The target is a bacterial clan AA aspartic protease.

Target sequence: MTGTEKYTFQYRQQNRRAVTIGEIRASVTLENSGDREDVHRGDRVEADVRRTTVEGVVDTGAVSLAIPDEIATELGLRYEGTRTVVYADERREERPVTKVTIEIGNLATWTEAIVGPAGSQVPIGQVVLAMLDLVADCRNRTLTPRHPEGPVLAIR

Starting binder: QYKDLRIEVDIEEVEERGGRKLVRIDFRVRDRDGETTDDSMLVYKEDAEDYVRRLRDNFERLAAEDF

Predicted structure:
Amino acid sequence: MTGTEKYTFQYRQQNRRAVTIGEIRASVTLENSGDREDVHRGDRVEADVRRTTVEGVVDTGAVSLAIPDEIATELGLRYEGTRTVVYADERREERPVTKVTIEIGNLATWTEAIVGPAGSQVPIGQVVLAMLDLVADCRNRTLTPRHPEGPVLAIR
Amino acid sequence: QYKDLRIEVDIEEVEERGGRKLVRIDFRVRDRDGETTDDSMLVYKEDAEDYVRRLRDNFERLAAEDF
Repeated sequence: MTGTEKYTFQYRQQNRRAVTIGEIRASVTLENSGDREDVHRGDRVEADVRRTTVEGVVDTGAVSLAIPDEIATELGLRYEGTRTVVYADERREERPVTKVTIEIGNLATWTEAIVGPAGSQVPIGQVVLAMLDLVADCRNRTLTPRHPEGPVLAIR
Repeated sequence: QYKDLRIEVDIEEVEERGGRKLVRIDFRVRDRDGETTDDSMLVYKEDAEDYVRRLRDNFERLAAEDF
């Protein structure tokens, strides 16, 4: 399959998850995608790839990944524009956006992330869950691959 | 309370590794507010059709309000 395909989904957000459902947390590794590309080109050794492992929290009410400013700074990520963020209390704020590699288990993708304020959480939004084909099980508080023995989906 | 997620998927062969062809799958996701997200991943060409099908199924699943 090659070429351009367009899909449109109507997404209905009428159900909010009850607070009584267990919060899902997962270890995620974030890395500078440019450093990884430098490794592929032979211009950087693996040990010098800027990367960090943090605790993320699954947030199906979010579209995008978000990372706190100190993580973006630590990884040397460049800001590539801004996005208006609408919080649950309807407050609106403009936040920088960046690109980052996120790895969960042995799955990785290059994704856009909203840069949140210092000390903020790392919500794992719908796009990352869909792209890595991850199953969020709120009852058991797990985040697992839908096809654990399926093809490797993402190569850094 | 309704969101439209529009996803454009572009698939391009880019290189070979170990005798296997790779494709880059570029995603542009737009919501009804016009905001976009550009994401990318590499997969082996032989896996690309299954991957795109799974991706479409995943977004349909999320659009149904449950996960």

All structures and binding changes here are computed by a model, not measured.

## Mutant 1

Q: What does serine in place of the binder's loop residue Glu65 do?

A: Predicted binding is essentially unchanged. The hydrogen bond to target Asn15 disappears, so it seems dispensable. The starting binder remains the reference, the best design so far.

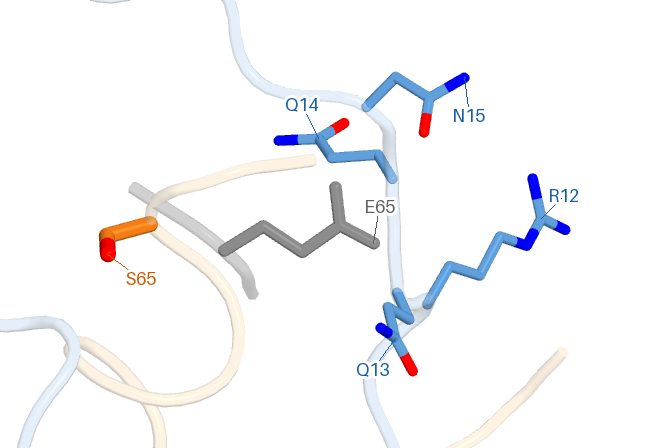
Serine (orange) in place of Glu65 (gray), with target Arg12 to Asn15 (blue). Only one of the repeated predictions is pictured each time, with dashes for its possible hydrogen bonds; the discussion ignores those that don't recur across predictions.

## Mutant 2

Q: How does alanine in place of Asp39, on the binder's third strand, fare?

A: It is expected to enhance affinity and becomes the reference. Aspartate hydrogen-bonds to target Thr111 and the Glu112 backbone, but also lies against hydrophobic Val127 and Met131. Alanine still touches Thr111 and Met131, probably sparing the cost of burying a charge.

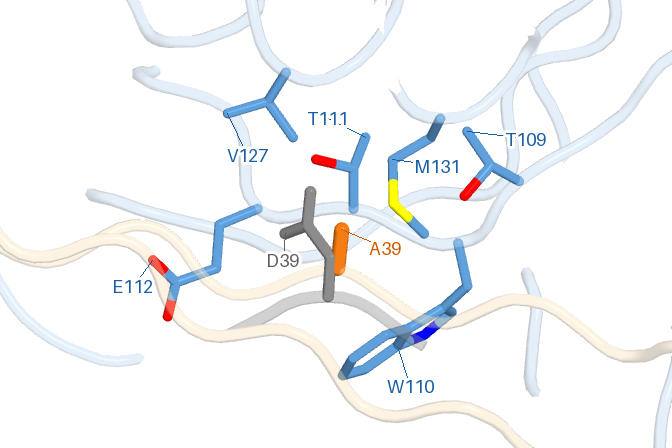
Alanine in place of Asp39, with target Thr111, Glu112, Val127 and Met131.

## Mutant 3

Q: What about phenylalanine in place of Arg6, on the binder's first strand?

A: The swap is predicted to be tolerated, without gain, and is not kept. Arginine only grazes target Tyr7 and Thr8; the ring rests on target Gln10, apparently adding little.

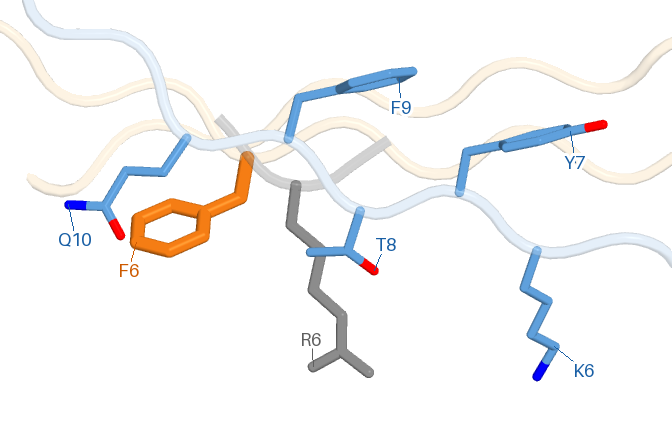
Phenylalanine in place of Arg6, with target Tyr7, Thr8 and Gln10.

## Mutant 4

Q: Does glutamate in place of Asp4, on the same strand, matter?

A: Predicted binding is reduced, so the reference stands. The longer side chain trades packing on target Gln10 for a salt bridge with Arg12. Losses elsewhere, including binder Thr37's hydrogen bond to target Arg83, may outweigh it.

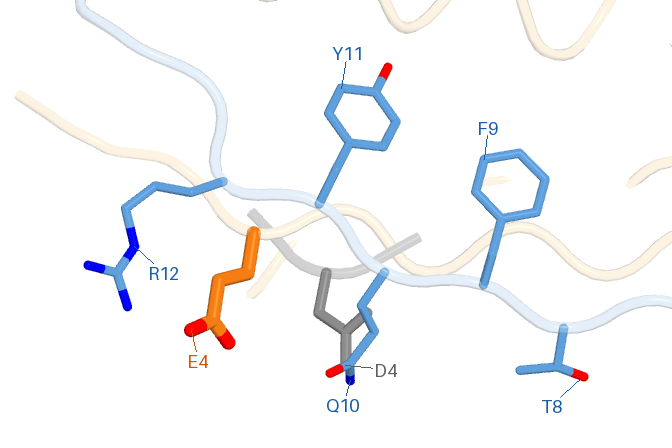
Glutamate in place of Asp4, with target Gln10 and Arg12.

## Mutant 5

Q: What follows from leucine in place of Phe59, in the binder's helix?

A: This mutant is expected to be a weaker binder and is dropped. The ring covers target Val127 and Ala130, whereas leucine contacts target Phe9 instead, probably leaving that hydrophobic patch less well filled.

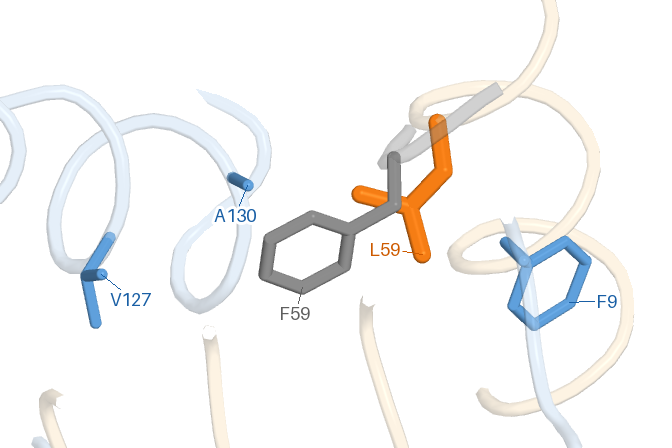
Leucine in place of Phe59, with target Phe9, Val127 and Ala130.

## Mutant 6

Q: What if the binder takes proline in place of second-strand Phe27 and glutamate in place of helical Leu55?

A: Predicted binding is about the same, and neither swap is kept. Both original residues touch target Met131. Proline makes no lasting contact, while glutamate hydrogen-bonds to target Tyr11 and forms a salt bridge with Arg16. The binder docks differently, so this says little about the original arrangement.

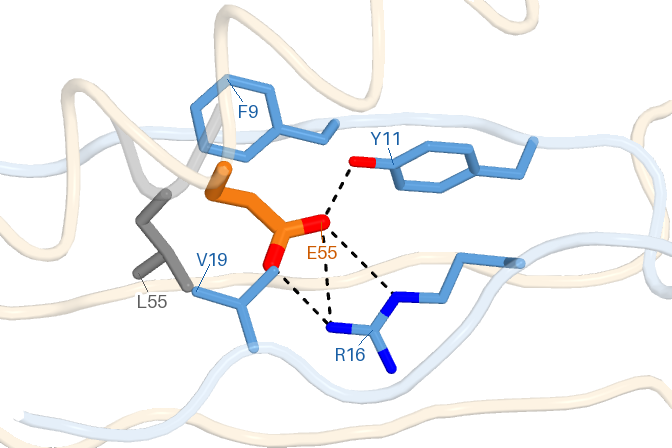
Glutamate in place of Leu55, the old binder overlaid on the new pose, with target Phe9, Tyr11, Arg16 and Val19.

## Mutant 7

Q: How do tyrosine in place of Ile7 and phenylalanine in place of Val9, both on the binder's first strand, fare?

A: Together they are predicted to be advantageous, giving a new reference. As before, binder position 7 lies against target Phe9, and position 9 against target Tyr7. Larger rings may cover these aromatics better, though this mutant cannot apportion the credit.

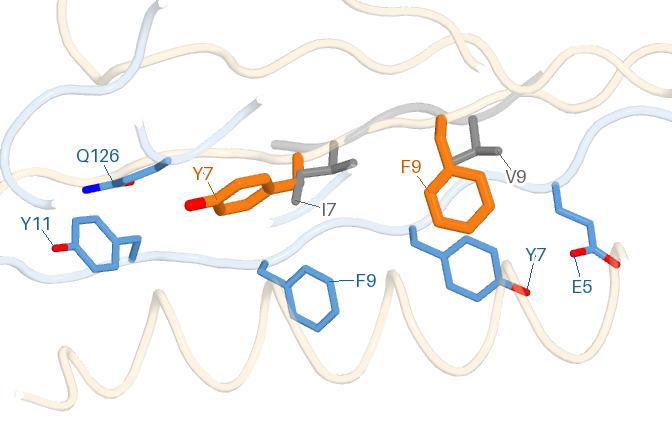
Tyrosine in place of Ile7 and phenylalanine in place of Val9, with target Tyr7 and Phe9.

## Mutant 8

Q: And leucine in place of Ile11, further along that strand?

A: It is expected to reduce affinity and is discarded. Packing on target Met1 gives way to a backbone hydrogen bond with target Gly3. Isoleucine's branching near the backbone may suit a strand better.

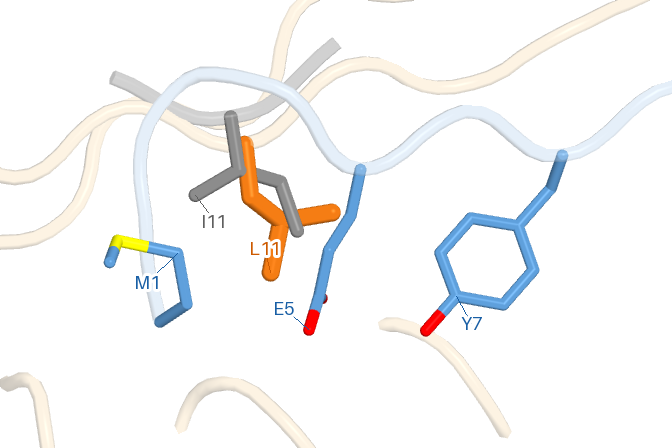
Leucine in place of Ile11, with target Met1, Glu5 and Tyr7.

## Mutant 9

Q: What happens with isoleucine back in place of the binder's Tyr7?

A: Predicted binding is reduced, so tyrosine stays. Isoleucine touches target Tyr7 as well as Phe9, so the contacts alone do not explain the loss. The reversal does show that tyrosine contributes when binder Phe9 is present.

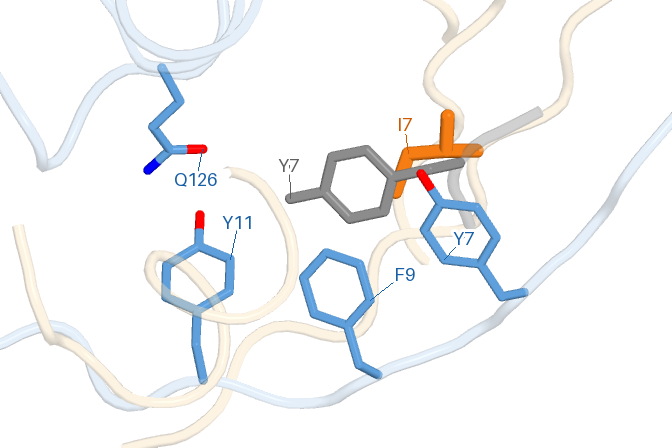
Isoleucine in place of Tyr7, with target Tyr7, Phe9 and Tyr11.

## Mutant 10

Q: How does the binder respond to serine in place of third-strand Thr37 and isoleucine in place of helical Arg56?

A: The pair is predicted to be damaging and is set aside. Serine keeps the hydrogen bond to target Ser64 but loses packing on it and Val127. Isoleucine loses arginine's contact with target Phe9. Either could be responsible.

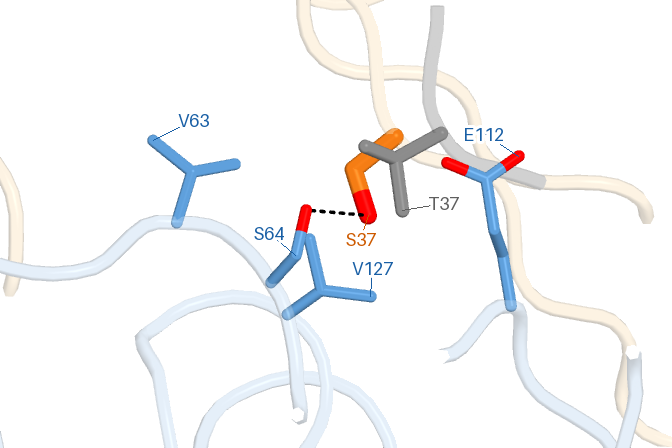
Serine in place of Thr37, with target Ser64 and Val127.

## Mutant 11

Q: What does glycine in place of Leu5, on the binder's first strand, do?

A: Predicted binding is greatly improved, making this the reference. Glycine keeps the backbone hydrogen bond to target Tyr11 while giving up leucine's packing there. Binder Tyr7 now reaches Tyr11, and binder Glu8 and Phe9 gain contacts with target Thr8 and Phe9, respectively. Removing bulk may let the strands settle together.

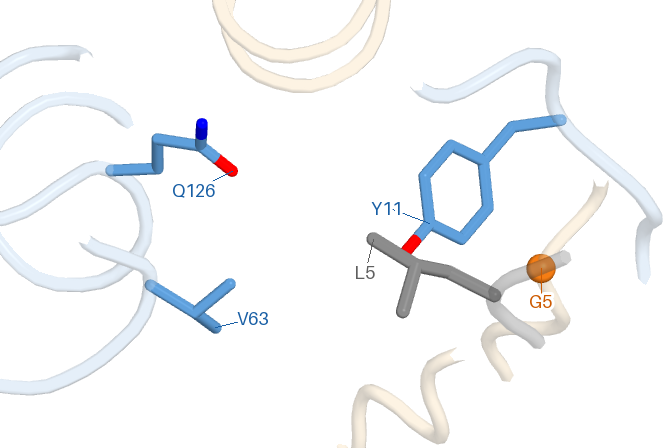
Glycine in place of Leu5, with target Tyr11, Val63 and Gln126.

## Mutant 12

Q: What comes of leucine in place of Glu13, on the same strand?

A: The mutant is expected to be a much weaker binder and is dropped. Glutamate only brushes target Thr2 and Gly3, and leucine finds no stable partner. The binder shifts, losing backbone bonds to target Phe9 and Tyr11, which the local contacts do not explain.

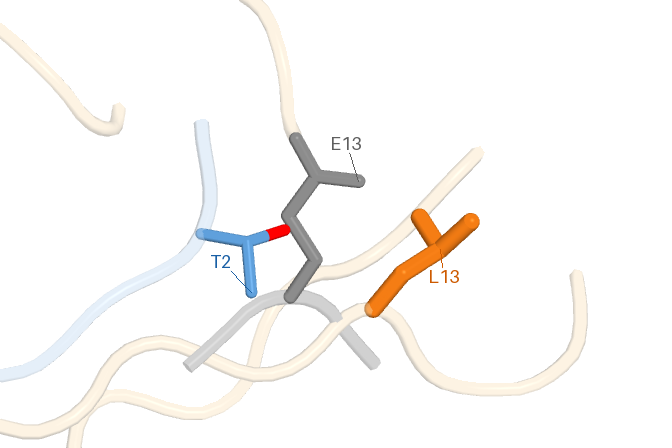
Leucine in place of Glu13, with target Thr2.

## Mutant 13

Q: How about alanine in place of Thr37, on the binder's third strand?

A: It is expected to reduce affinity sharply, so threonine stays. Alanine loses both the hydrogen bond to target Ser64 and the close fit against Ser64 and Val127. The site seems to favor threonine's combination of hydroxyl and methyl.

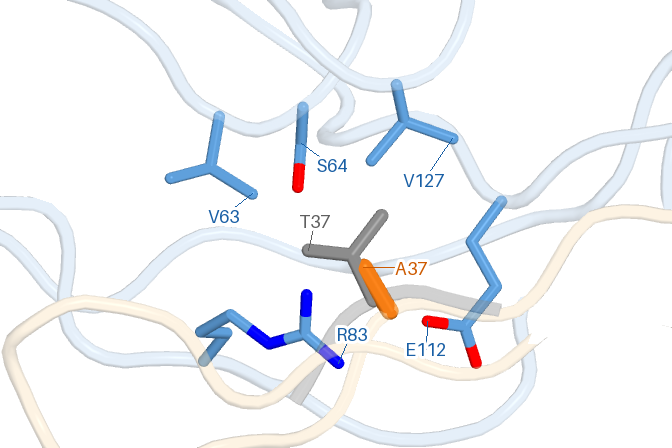
Alanine in place of Thr37, with target Ser64 and Val127.

## Mutant 14

Q: What if the binder carries methionine in place of first-strand Glu13 and phenylalanine in place of second-strand Arg30?

A: Predicted binding is reduced, and the reference holds. Glutamate's faint contacts vanish, as does arginine's with target Tyr11, and neither replacement engages the target steadily. Binder Ile11 also loses its backbone bond to target Glu5. Neither swap can be singled out.

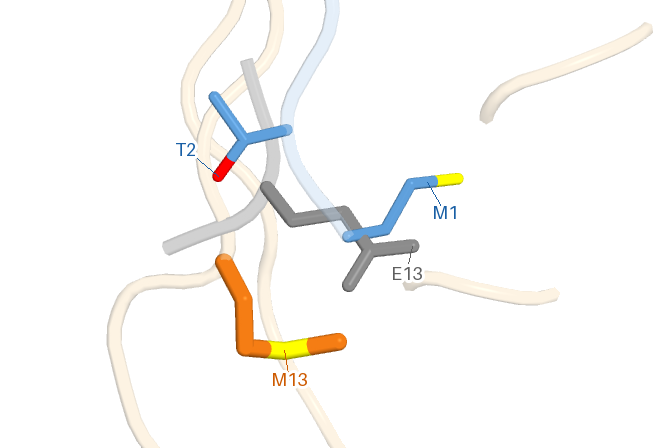
Methionine in place of Glu13, with target Met1 and Thr2.

## Mutant 15

Q: What does glutamate in place of Arg56 do in the binder's helix?

A: The swap is predicted to be damaging and is not kept. Contact with target Phe9 disappears, the binder shifts, and first-strand backbone bonds break. Arginine's long side chain may reach that ring where glutamate and isoleucine cannot.

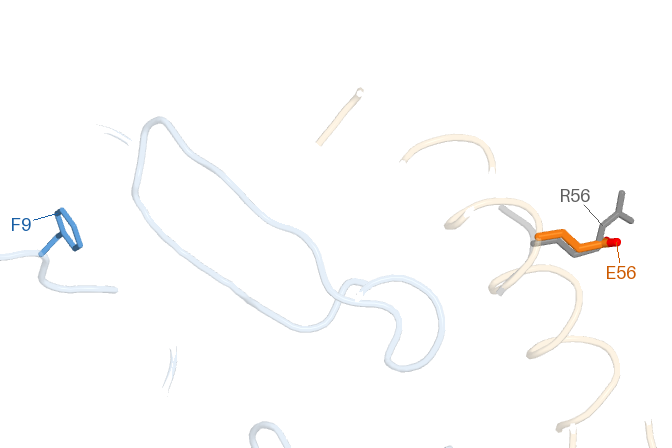
Glutamate in place of Arg56, with target Phe9.

## Mutant 16

Q: How does tryptophan in place of Glu35, on the binder's third strand, fare?

A: It is expected to weaken binding greatly, so glutamate stays. Tryptophan still lies against target Arg83 but cannot form glutamate's salt bridge. That loss, along with broken first-strand backbone bonds, may explain the drop.

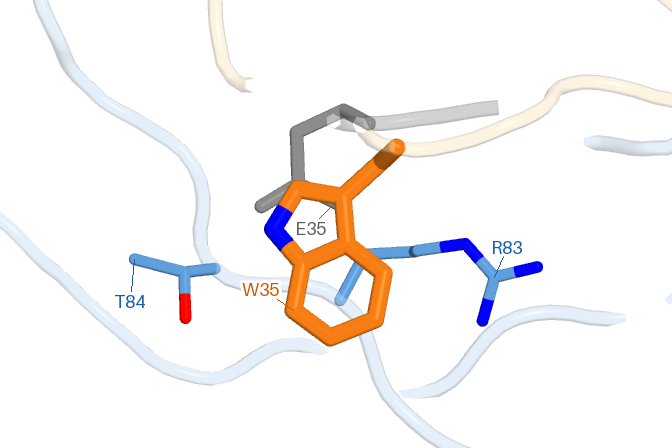
Tryptophan in place of Glu35, with target Arg83 and Thr84.

## Mutant 17

Q: And aspartate in place of the binder's loop residue Glu65?

A: Predicted binding is practically unchanged, and the reference remains. Both acids merely skim target Gln14, and aspartate also skims Arg16. As with serine, the side chain seems to matter little here.

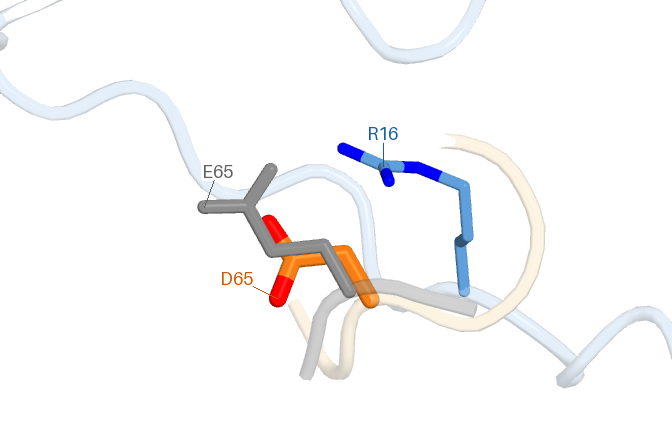
Aspartate in place of Glu65, with target Arg16.

## Mutant 18

Q: What results from tryptophan in place of the binder's first-strand Phe9 and alanine in place of its third-strand Ser40?

A: This pair is expected to reduce affinity and is discarded. Alanine preserves serine's contacts with target Thr109 and Trp110. Tryptophan lies against target Glu5 and Tyr7, losing the backbone bond to Tyr7 and packing on target Phe9. That makes tryptophan the likelier cause, though it is not tested alone.

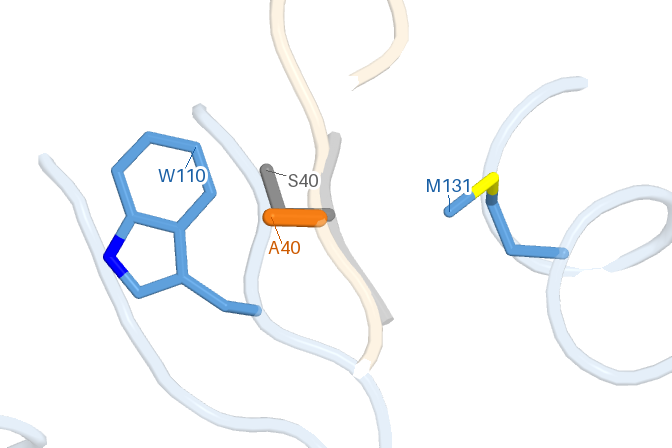
Alanine in place of Ser40, with target Trp110 and Met131.

## What the predictions favor

The best design is mutant 11, expected to be a far stronger binder than the start. It carries glycine in place of Leu5, tyrosine in place of Ile7, phenylalanine in place of Val9 and alanine in place of Asp39.

Final binder: QYKDGRYEFDIEEVEERGGRKLVRIDFRVRDRDGETTDASMLVYKEDAEDYVRRLRDNFERLAAEDF

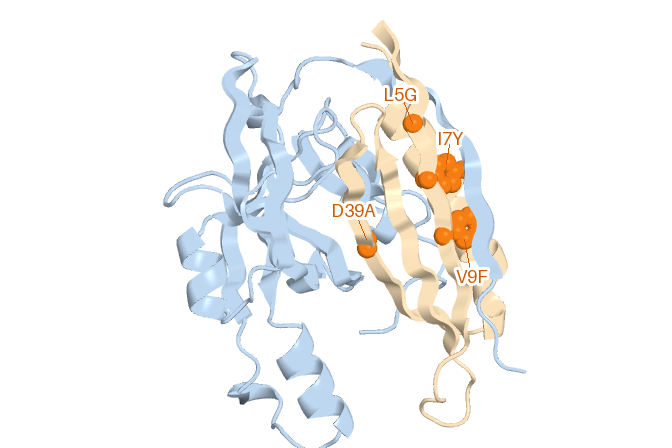
The final complex, with the target pale blue, the binder pale orange and changed side chains as orange spheres.

The predictions favor a binder that pairs backbone to backbone with two target strands, from Glu5 to Gln13 and from Trp110 to Glu112. On the binder's first strand, they prefer glycine at 5, tyrosine at 7 against target Phe9 and Tyr11, and isoleucine at 11, with phenylalanine at 9 as tyrosine's companion. On its third strand, they favor glutamate at 35 for target Arg83, threonine at 37 for target Ser64 and Val127, and a small, uncharged residue at 39 beside target Met131. In its helix, arginine at 56 suits target Phe9, and phenylalanine at 59 suits the surface around target Ala130.

Binder positions 6 and 65 appear tolerant. The models argue against lengthening the binder's Asp4, making its Glu13 hydrophobic, trimming its Thr37 or Phe59, removing the charge at 35, and any swap that loosens the first strand's pairing with the target.